# Substitutions in a nanobody against a Sel1 repeat protein

The target is a Sel1 repeat-containing protein from Ectothiorhodospira.

Target sequence: MNRNITLDTAERLTGLSRRTLRRRLAVDMPRQERLRRVDKGYIPLRCLRGDLPGDLGPEDERVIVLADQGYAEAQHHVALMLMEAGFSDLAIYWLEQAAAQDYPDAMHWLGRCHVSGEGVEEDEIRGLDWLRRAAAKGHIISQKQLEGLSPMYVFGQDRL

Starting nanobody, numbered sequentially rather than by an antibody scheme: QVQLVESGGGMVQPGGSLRLSCAASGFYFSLYSLSWVRRAPGKGPEWVSTIRKNESEKSYADSVKGRFTISRDNAKNTLYLQMNSLKPEDTALYYCARFVNFGGQIYYDHWGQGTQVTVSS

The predicted pose of the binder on its target:
Amino acid sequence: MNRNITLDTAERLTGLSRRTLRRRLAVDMPRQERLRRVDKGYIPLRCLRGDLPGDLGPEDERVIVLADQGYAEAQHHVALMLMEAGFSDLAIYWLEQAAAQDYPDAMHWLGRCHVSGEGVEEDEIRGLDWLRRAAAKGHIISQKQLEGLSPMYVFGQDRL
Amino acid sequence: QVQLVESGGGMVQPGGSLRLSCAASGFYFSLYSLSWVRRAPGKGPEWVSTIRKNESEKSYADSVKGRFTISRDNAKNTLYLQMNSLKPEDTALYYCARFVNFGGQIYYDHWGQGTQVTVSS
Repeated sequence: MNRNITLDTAERLTGLSRRTLRRRLAVDMPRQERLRRVDKGYIPLRCLRGDLPGDLGPEDERVIVLADQGYAEAQHHVALMLMEAGFSDLAIYWLEQAAAQDYPDAMHWLGRCHVSGEGVEEDEIRGLDWLRRAAAKGHIISQKQLEGLSPMYVFGQDRL
Repeated sequence: QVQLVESGGGMVQPGGSLRLSCAASGFYFSLYSLSWVRRAPGKGPEWVSTIRKNESEKSYADSVKGRFTISRDNAKNTLYLQMNSLKPEDTALYYCARFVNFGGQIYYDHWGQGTQVTVSS
């Protein structure tokens, strides 16, 4: 499957430099084809499979392409994927992109990251601001956390 | 907007069978693990079963193993629970929940309103 993303997205997905990304292109394809793609600012996902977290299937790759295209739900999913793999610093960028589009789940998790210092410097004030924004968009777990209620809606910290 | 809607509950006699469905929308269904959780009268919630995003990884609570089968149809965005050899102890409100791993912890960040299963003579 020949799926391409921008070099900007590839950097934000892998943490690799543009120089490293261009070297990966040189390994996997003819110089002429590589130059056309690099000159246009794109890289095939196949060039990055060794640098991506976990066992990604075709549907994961489709979502990565959608995230590159700016779809908030896809950007949120990429953030969850990176967070699960332990790349919390990379995940923050994607939460920020989705949260900037008022995607409530991303606003919630970005807020929690700021409160806890996961992937970013701890900043409770900024984190609570994000939680308030998510709550204003109807995010139920954010509403309950701001009220100081037990997180029965956040299973895994409490009984359910 | 993420939605999970359970159906298929009802009243059955002991030894009977029911099949629960959970219709999902508003998210990339095939990329999420999903669980069934139940709440019996006067009791706290109890995990029943989980199916991973790859359909071959399924797990069950000891109390239902061998009697219940979890499955999913990614083309229809639907999760199922086939419940056989039902016992009065299976009486509960059954919820479908979306599984999220965040920071090494497991969360059910969205779930439905539940469907009632009642097993009585």

All structures and changes in binding described here are computed predictions, unconfirmed by experiment.

## 1. What does L31H do in CDR1?

It brings a large predicted loss against the starting design, which remains the baseline. The binder's Leu31 rests against Glu59, Asp60, Val63 and His77 on the target's helices. With histidine, the nanobody cannot be placed reliably, so a poor fit of the polar ring is only an inference.

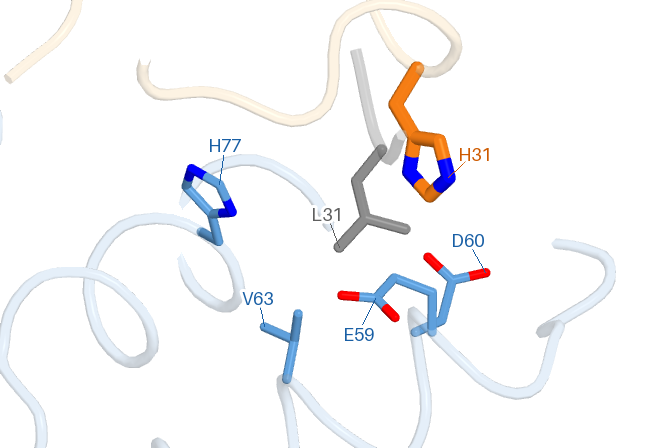
L31H beside Glu59, Asp60, Val63 and His77, with the old side chain gray, the new one orange and these target residues blue. In every panel, a dashed line is a polar contact in that particular model; only those that persist from model to model count as bonds in the text.

## 2. How does L31T fare at the same position?

Predicted binding is essentially unchanged, and leucine stays. The smaller threonine gives up the target's Val63 but hydrogen-bonds to its His77, as the binder's Tyr32 now does too. The new polar contacts may offset the lost nonpolar one.

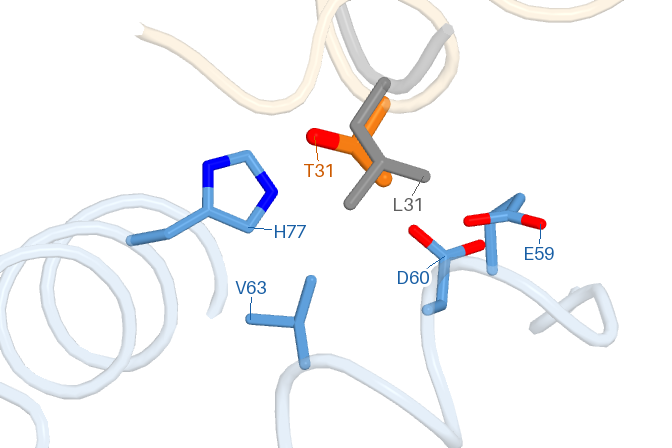
L31T with target residues Glu59, Asp60, Val63 and His77.

## 3. What happens with Y108T in CDR3?

Predicted affinity holds about level, and the substitution is not adopted. The binder's Tyr108 lies against Phe155 and Leu160 in the target's C-terminal loop, whereas threonine only grazes the target. Framework Val37 picks up contact with target Phe155, which may compensate for the missing ring.

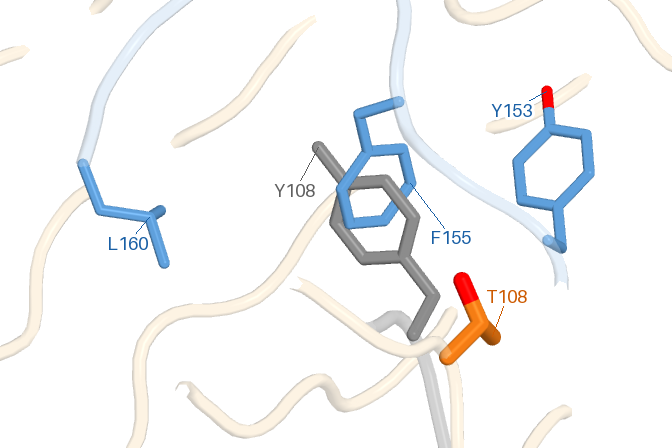
Y108T near the target's Tyr153, Phe155 and Leu160.

## 4. What follows from pairing Y107I with H110G?

The modelled interface improves, and this CDR3 variant becomes the baseline. Ile107 keeps the tyrosine's packing against target Trp109 and Arg112, but loses the hydrogen bond to Arg112 and the contact with Val154. Gly110 gives up the histidine's hydrogen bond to target Asp105.

Elsewhere, the binder's Arg98 loses its salt bridge to Asp105, while its Val2 and Gly26 gain backbone hydrogen bonds to target Asp105 and Tyr103, respectively. The nanobody may be settling into a better position, but neither substitution can be credited alone.

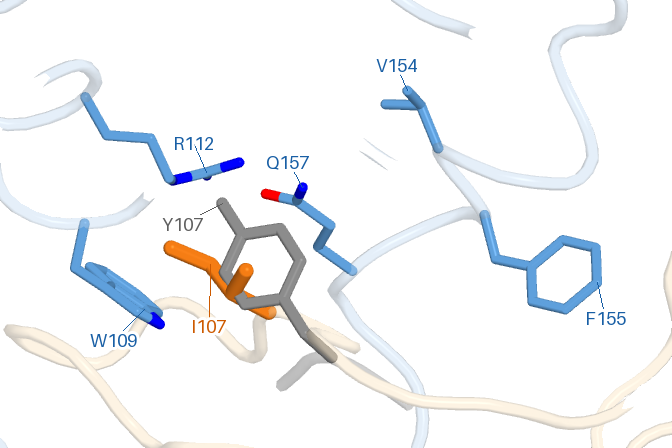
Y107I among target residues Trp109, Arg112, Val154, Phe155 and Gln157.

## 5. How does CDR1 respond to Y28H with L31I?

Predicted binding is far weaker, so neither is kept. In the baseline, Tyr28 covers the target's Val63, Leu66, Glu73, Ala74 and His77, overlapping the patch under the binder's Leu31. The variant yields no dependable arrangement of the complex, leaving it unclear whether the smaller ring, the altered branching or both are responsible.

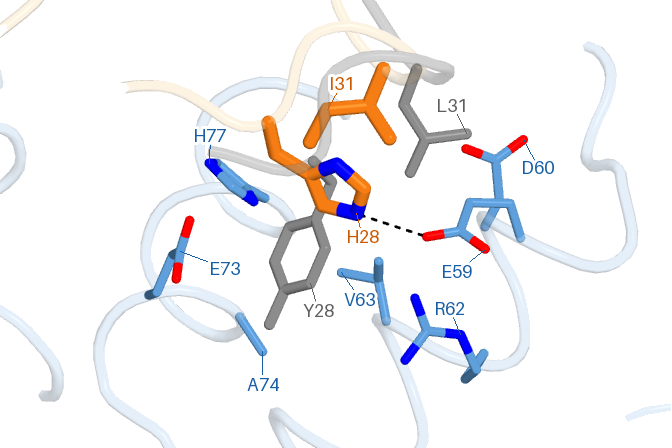
Y28H and L31I with target residues including Glu59, Val63, Glu73 and His77.

## 6. What is the effect of L31R?

Predicted affinity falls steeply, and the baseline stands. Arginine might seem a natural partner for the target's Glu59 and Asp60, but no trustworthy binding geometry emerges. Leucine also touches target Val63 and His77, so the site plausibly prefers a compact, uncharged side chain despite the nearby acids.

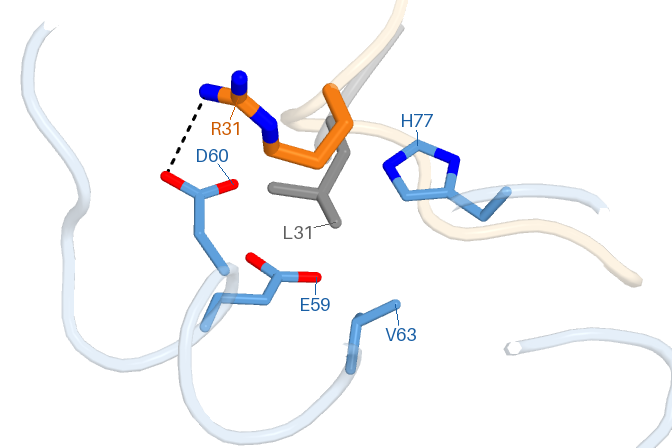
L31R beside the target's Glu59, Asp60, Val63 and His77.

## 7. Does Q105V in CDR3 make a difference?

It is computed to be strongly unfavorable and is dropped. The binder's Gln105 touches and hydrogen-bonds to Gln157 in the target's C-terminal loop. Valine's side chain cannot form that bond and finds no lasting partner, while framework Trp111 loses contact with target Tyr153. A looser hold on this loop may explain the result.

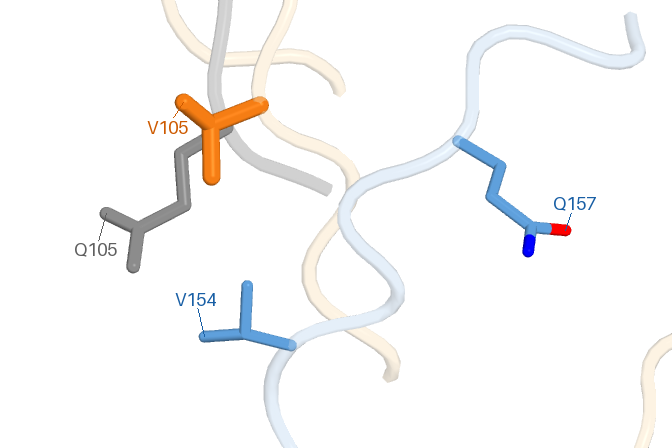
Q105V with target residues Val154 and Gln157.

## 8. What comes of V100E in CDR3?

The result is a large predicted loss, and valine stays. The binder's Val100 sits against target Glu84 and Trp109, while the glutamate variant has no reliable placement. Repulsion from Glu84 and the cost of burying a charge are both plausible causes.

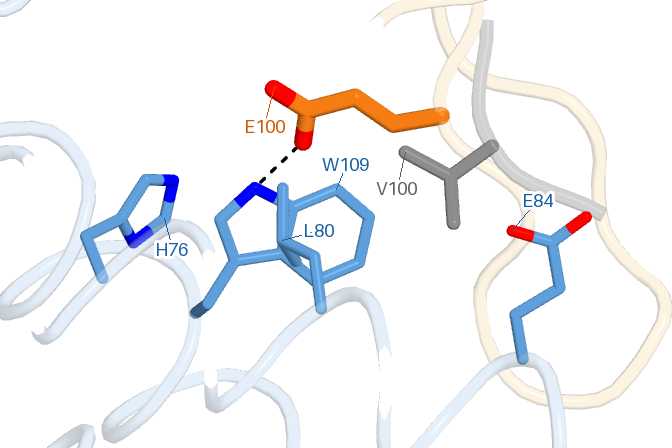
V100E near the target's His76, Leu80, Glu84 and Trp109.

## 9. And what comes of V100L?

Predicted binding is stronger, and Leu100 joins the baseline. Leucine keeps valine's contact with target Trp109, while contact with target Glu84 passes to the binder's Phe102. Several other CDR3 contacts lapse, so the contacts alone do not explain the gain. A longer nonpolar side chain may simply fit better beside the tryptophan.

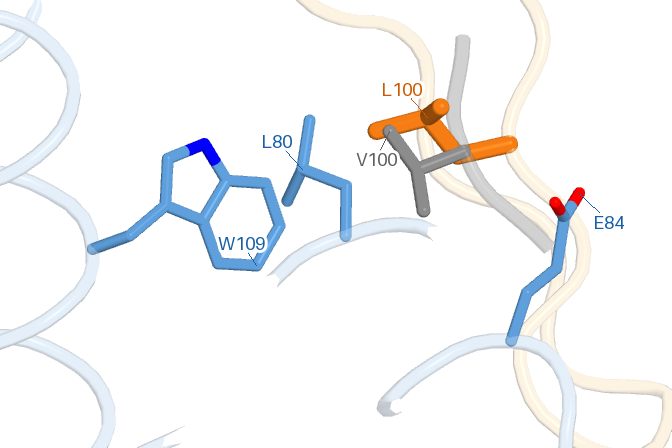
V100L with target residues Leu80, Glu84 and Trp109.

## 10. How does F102I fare nearby in CDR3?

Predicted affinity rises, and the substitution is carried forward. Isoleucine meets the same target residues as phenylalanine: Met83, Glu84 and Trp109. The binder's Leu100 now reaches target Leu80, and its Gln1 hydrogen-bonds to the backbone of target Gly138 and Ile140, although its Val2 and Tyr108 lose some packing. The smaller side chain may let neighboring parts of the nanobody sit more snugly.

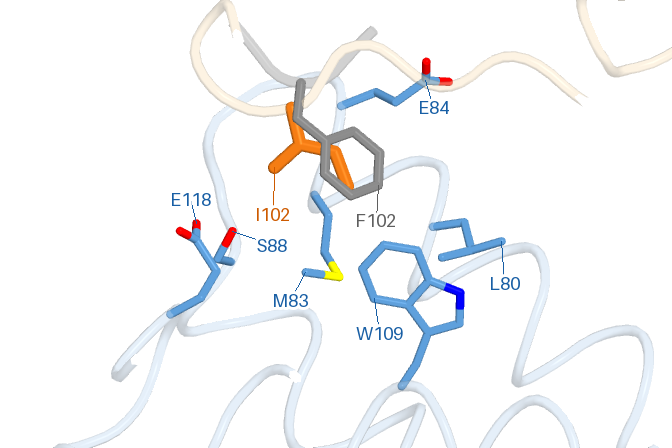
F102I among the target's Leu80, Met83, Glu84, Ser88, Trp109 and Glu118.

## 11. What if L31T is combined with Q105S?

The modelled interface deteriorates, and the baseline is retained. Thr31 again trades contact with target Val63 for a hydrogen bond to His77. Ser105 hydrogen-bonds to target Gln157, where the baseline's glutamine only brushes target Asp158. These contacts offer no clear reason for the loss. L31T was neutral alone, which casts suspicion on Q105S or the pairing, though that comparison used an earlier baseline.

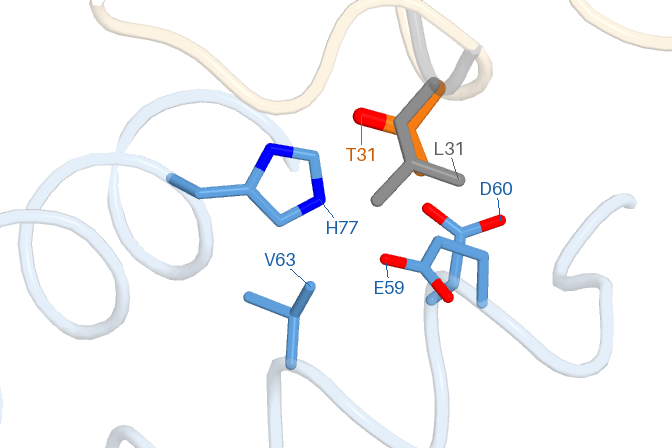
L31T next to target residues Glu59, Asp60, Val63 and His77.

## 12. What do L100I and I102F do together?

They make predicted binding much weaker and are set aside. Ile100 touches target Leu80, Glu84 and Trp109, just as leucine does. Phe102 keeps target Met83 but leaves Glu84 and Trp109 for Glu118, and the binder's Gln1 loses its bond to target Ile140. Undoing the favorable F102I probably contributes, but the share due to L100I is unknown.

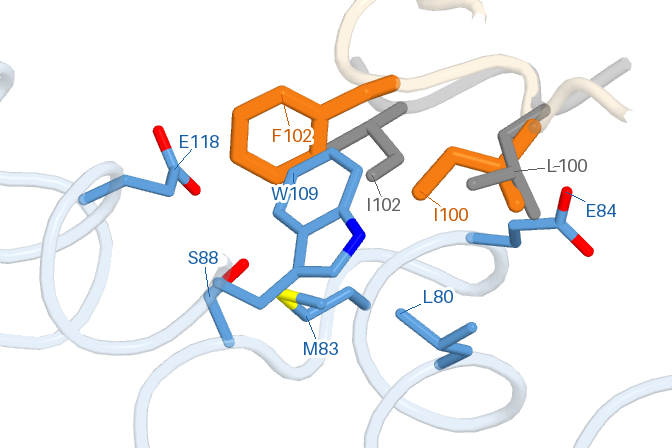
L100I and I102F with target residues including Leu80, Met83, Glu84, Trp109 and Glu118.

## 13. Where does F27N with Y108L lead?

The pair gives a predicted loss and is not kept. In CDR1, Asn27 preserves the backbone hydrogen bond to target Glu73 and adds a side-chain bond. However, the binder's Tyr28 and Tyr32 both let go of target His77, and Leu108 lacks the tyrosine's contact with target Phe155. The added bond apparently cannot make up for these losses.

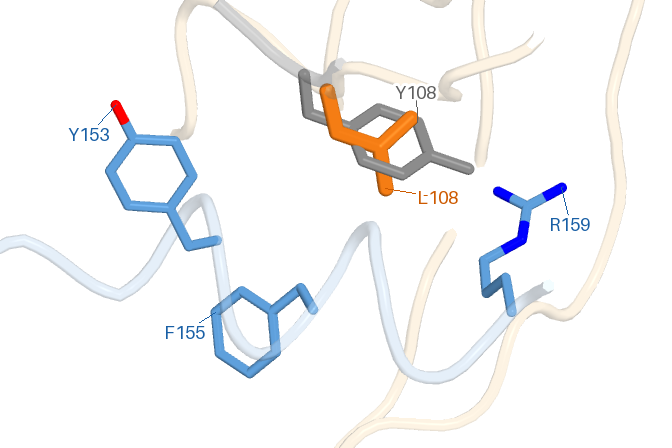
Y108L near the target's Tyr153, Phe155 and Arg159.

## 14. How does I102K compare with the baseline?

It is computed to be highly unfavorable, so isoleucine remains. Lysine forms a salt bridge with target Glu118 but abandons Met83, Glu84 and Trp109. The binder's Gln1 also loses its bonds to the target backbone. Nonpolar packing seems to be worth more here than a charge pair.

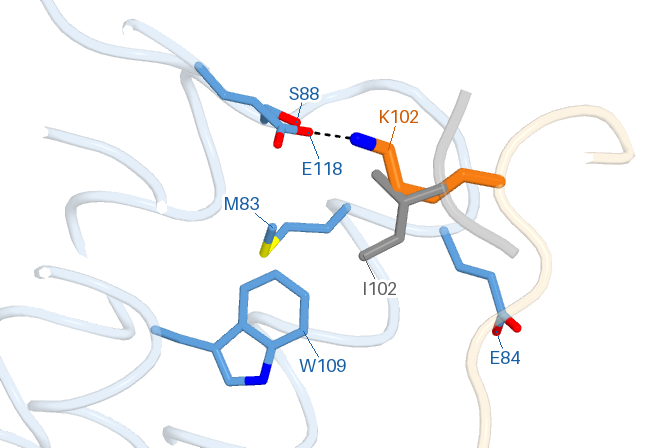
I102K with target residues Met83, Glu84, Ser88, Trp109 and Glu118.

## 15. What results from Y28P with R52K?

Predicted affinity falls sharply, and both are discarded. Pro28 retains only His77 from the tyrosine's target patch, losing Val63, Glu73 and Ala74. The binder's Phe27 also loses its backbone bond to Glu73, perhaps because proline reshapes the loop. In CDR2, Arg52 hardly reaches target Asp55 and lysine makes no stable contact, so position 28 is the likelier cause, though it is not tested alone.

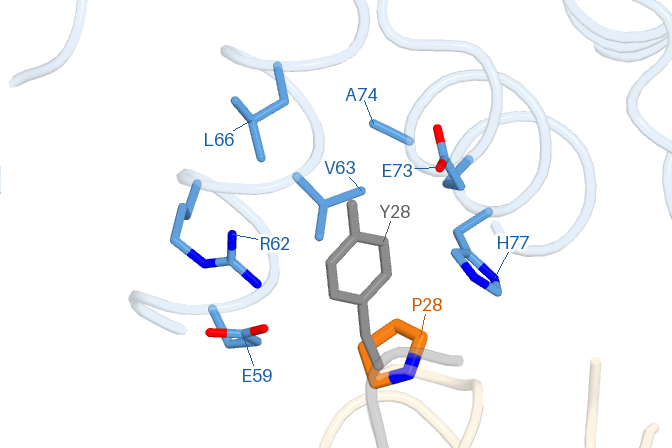
Y28P among target residues including Val63, Leu66, Glu73, Ala74 and His77.

## 16. What about Y28M with G110S?

The modelled interface deteriorates greatly, leaving the baseline in place. Met28 keeps target Val63, Glu73 and Ala74 but not His77, and takes over the backbone bond to Glu73 from the binder's Phe27. Ser110, like glycine, only skims the target. The binder's Leu31 loses target Asp60, and its Gln1 loses the bond to target Ile140. A flexible chain may replace the ring poorly, but the serine could also contribute.

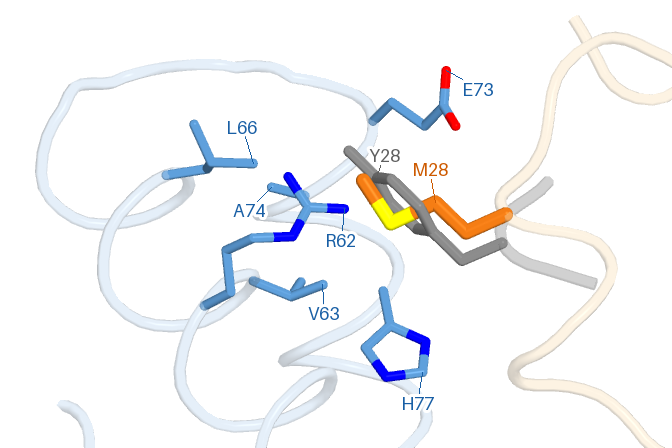
Y28M beside the target's Arg62, Val63, Leu66, Glu73, Ala74 and His77.

## Which design is best overall?

Variant 10, carrying V100L, F102I, Y107I and H110G, comes out best, with far stronger predicted binding than the starting nanobody.

Final sequence: QVQLVESGGGMVQPGGSLRLSCAASGFYFSLYSLSWVRRAPGKGPEWVSTIRKNESEKSYADSVKGRFTISRDNAKNTLYLQMNSLKPEDTALYYCARFLNIGGQIIYDGWGQGTQVTVSS

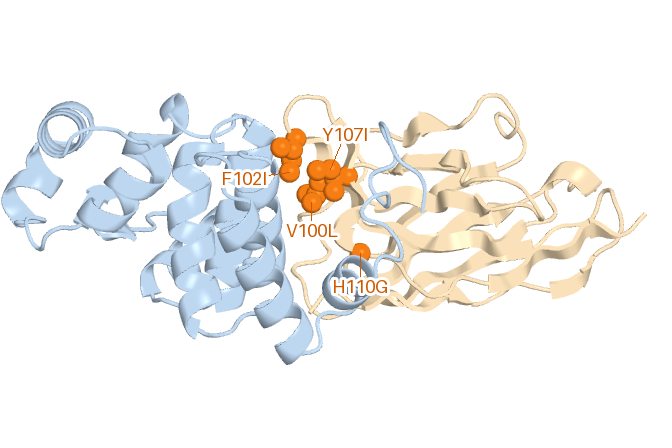
The whole final complex, with the target pale blue, the binder pale orange and the side chains that differ from the start as orange spheres.

## What does this target want from a binder?

In CDR1, the predictions favor Tyr28 and a compact, uncharged residue at 31 against the target's helical patch around Val63, Glu73 and His77. Leucine serves at 31, and threonine alone does about as well.

In CDR3, they favor aliphatic side chains, Leu100 and Ile102, against target Leu80, Met83, Glu84 and Trp109. The binder's Ile107 and Gly110 are supported only as a pair. Its Gln105 is best retained, while its Tyr108, on target Phe155, tolerates threonine in the starting design.

The predictions argue against histidine or arginine at binder position 31, glutamate at 100, lysine at 102 and valine at 105. Every paired variant that replaces Tyr28 also shows a large predicted loss. Although the target surface carries many acids, the models favor preserving close packing over trading it for a positive charge.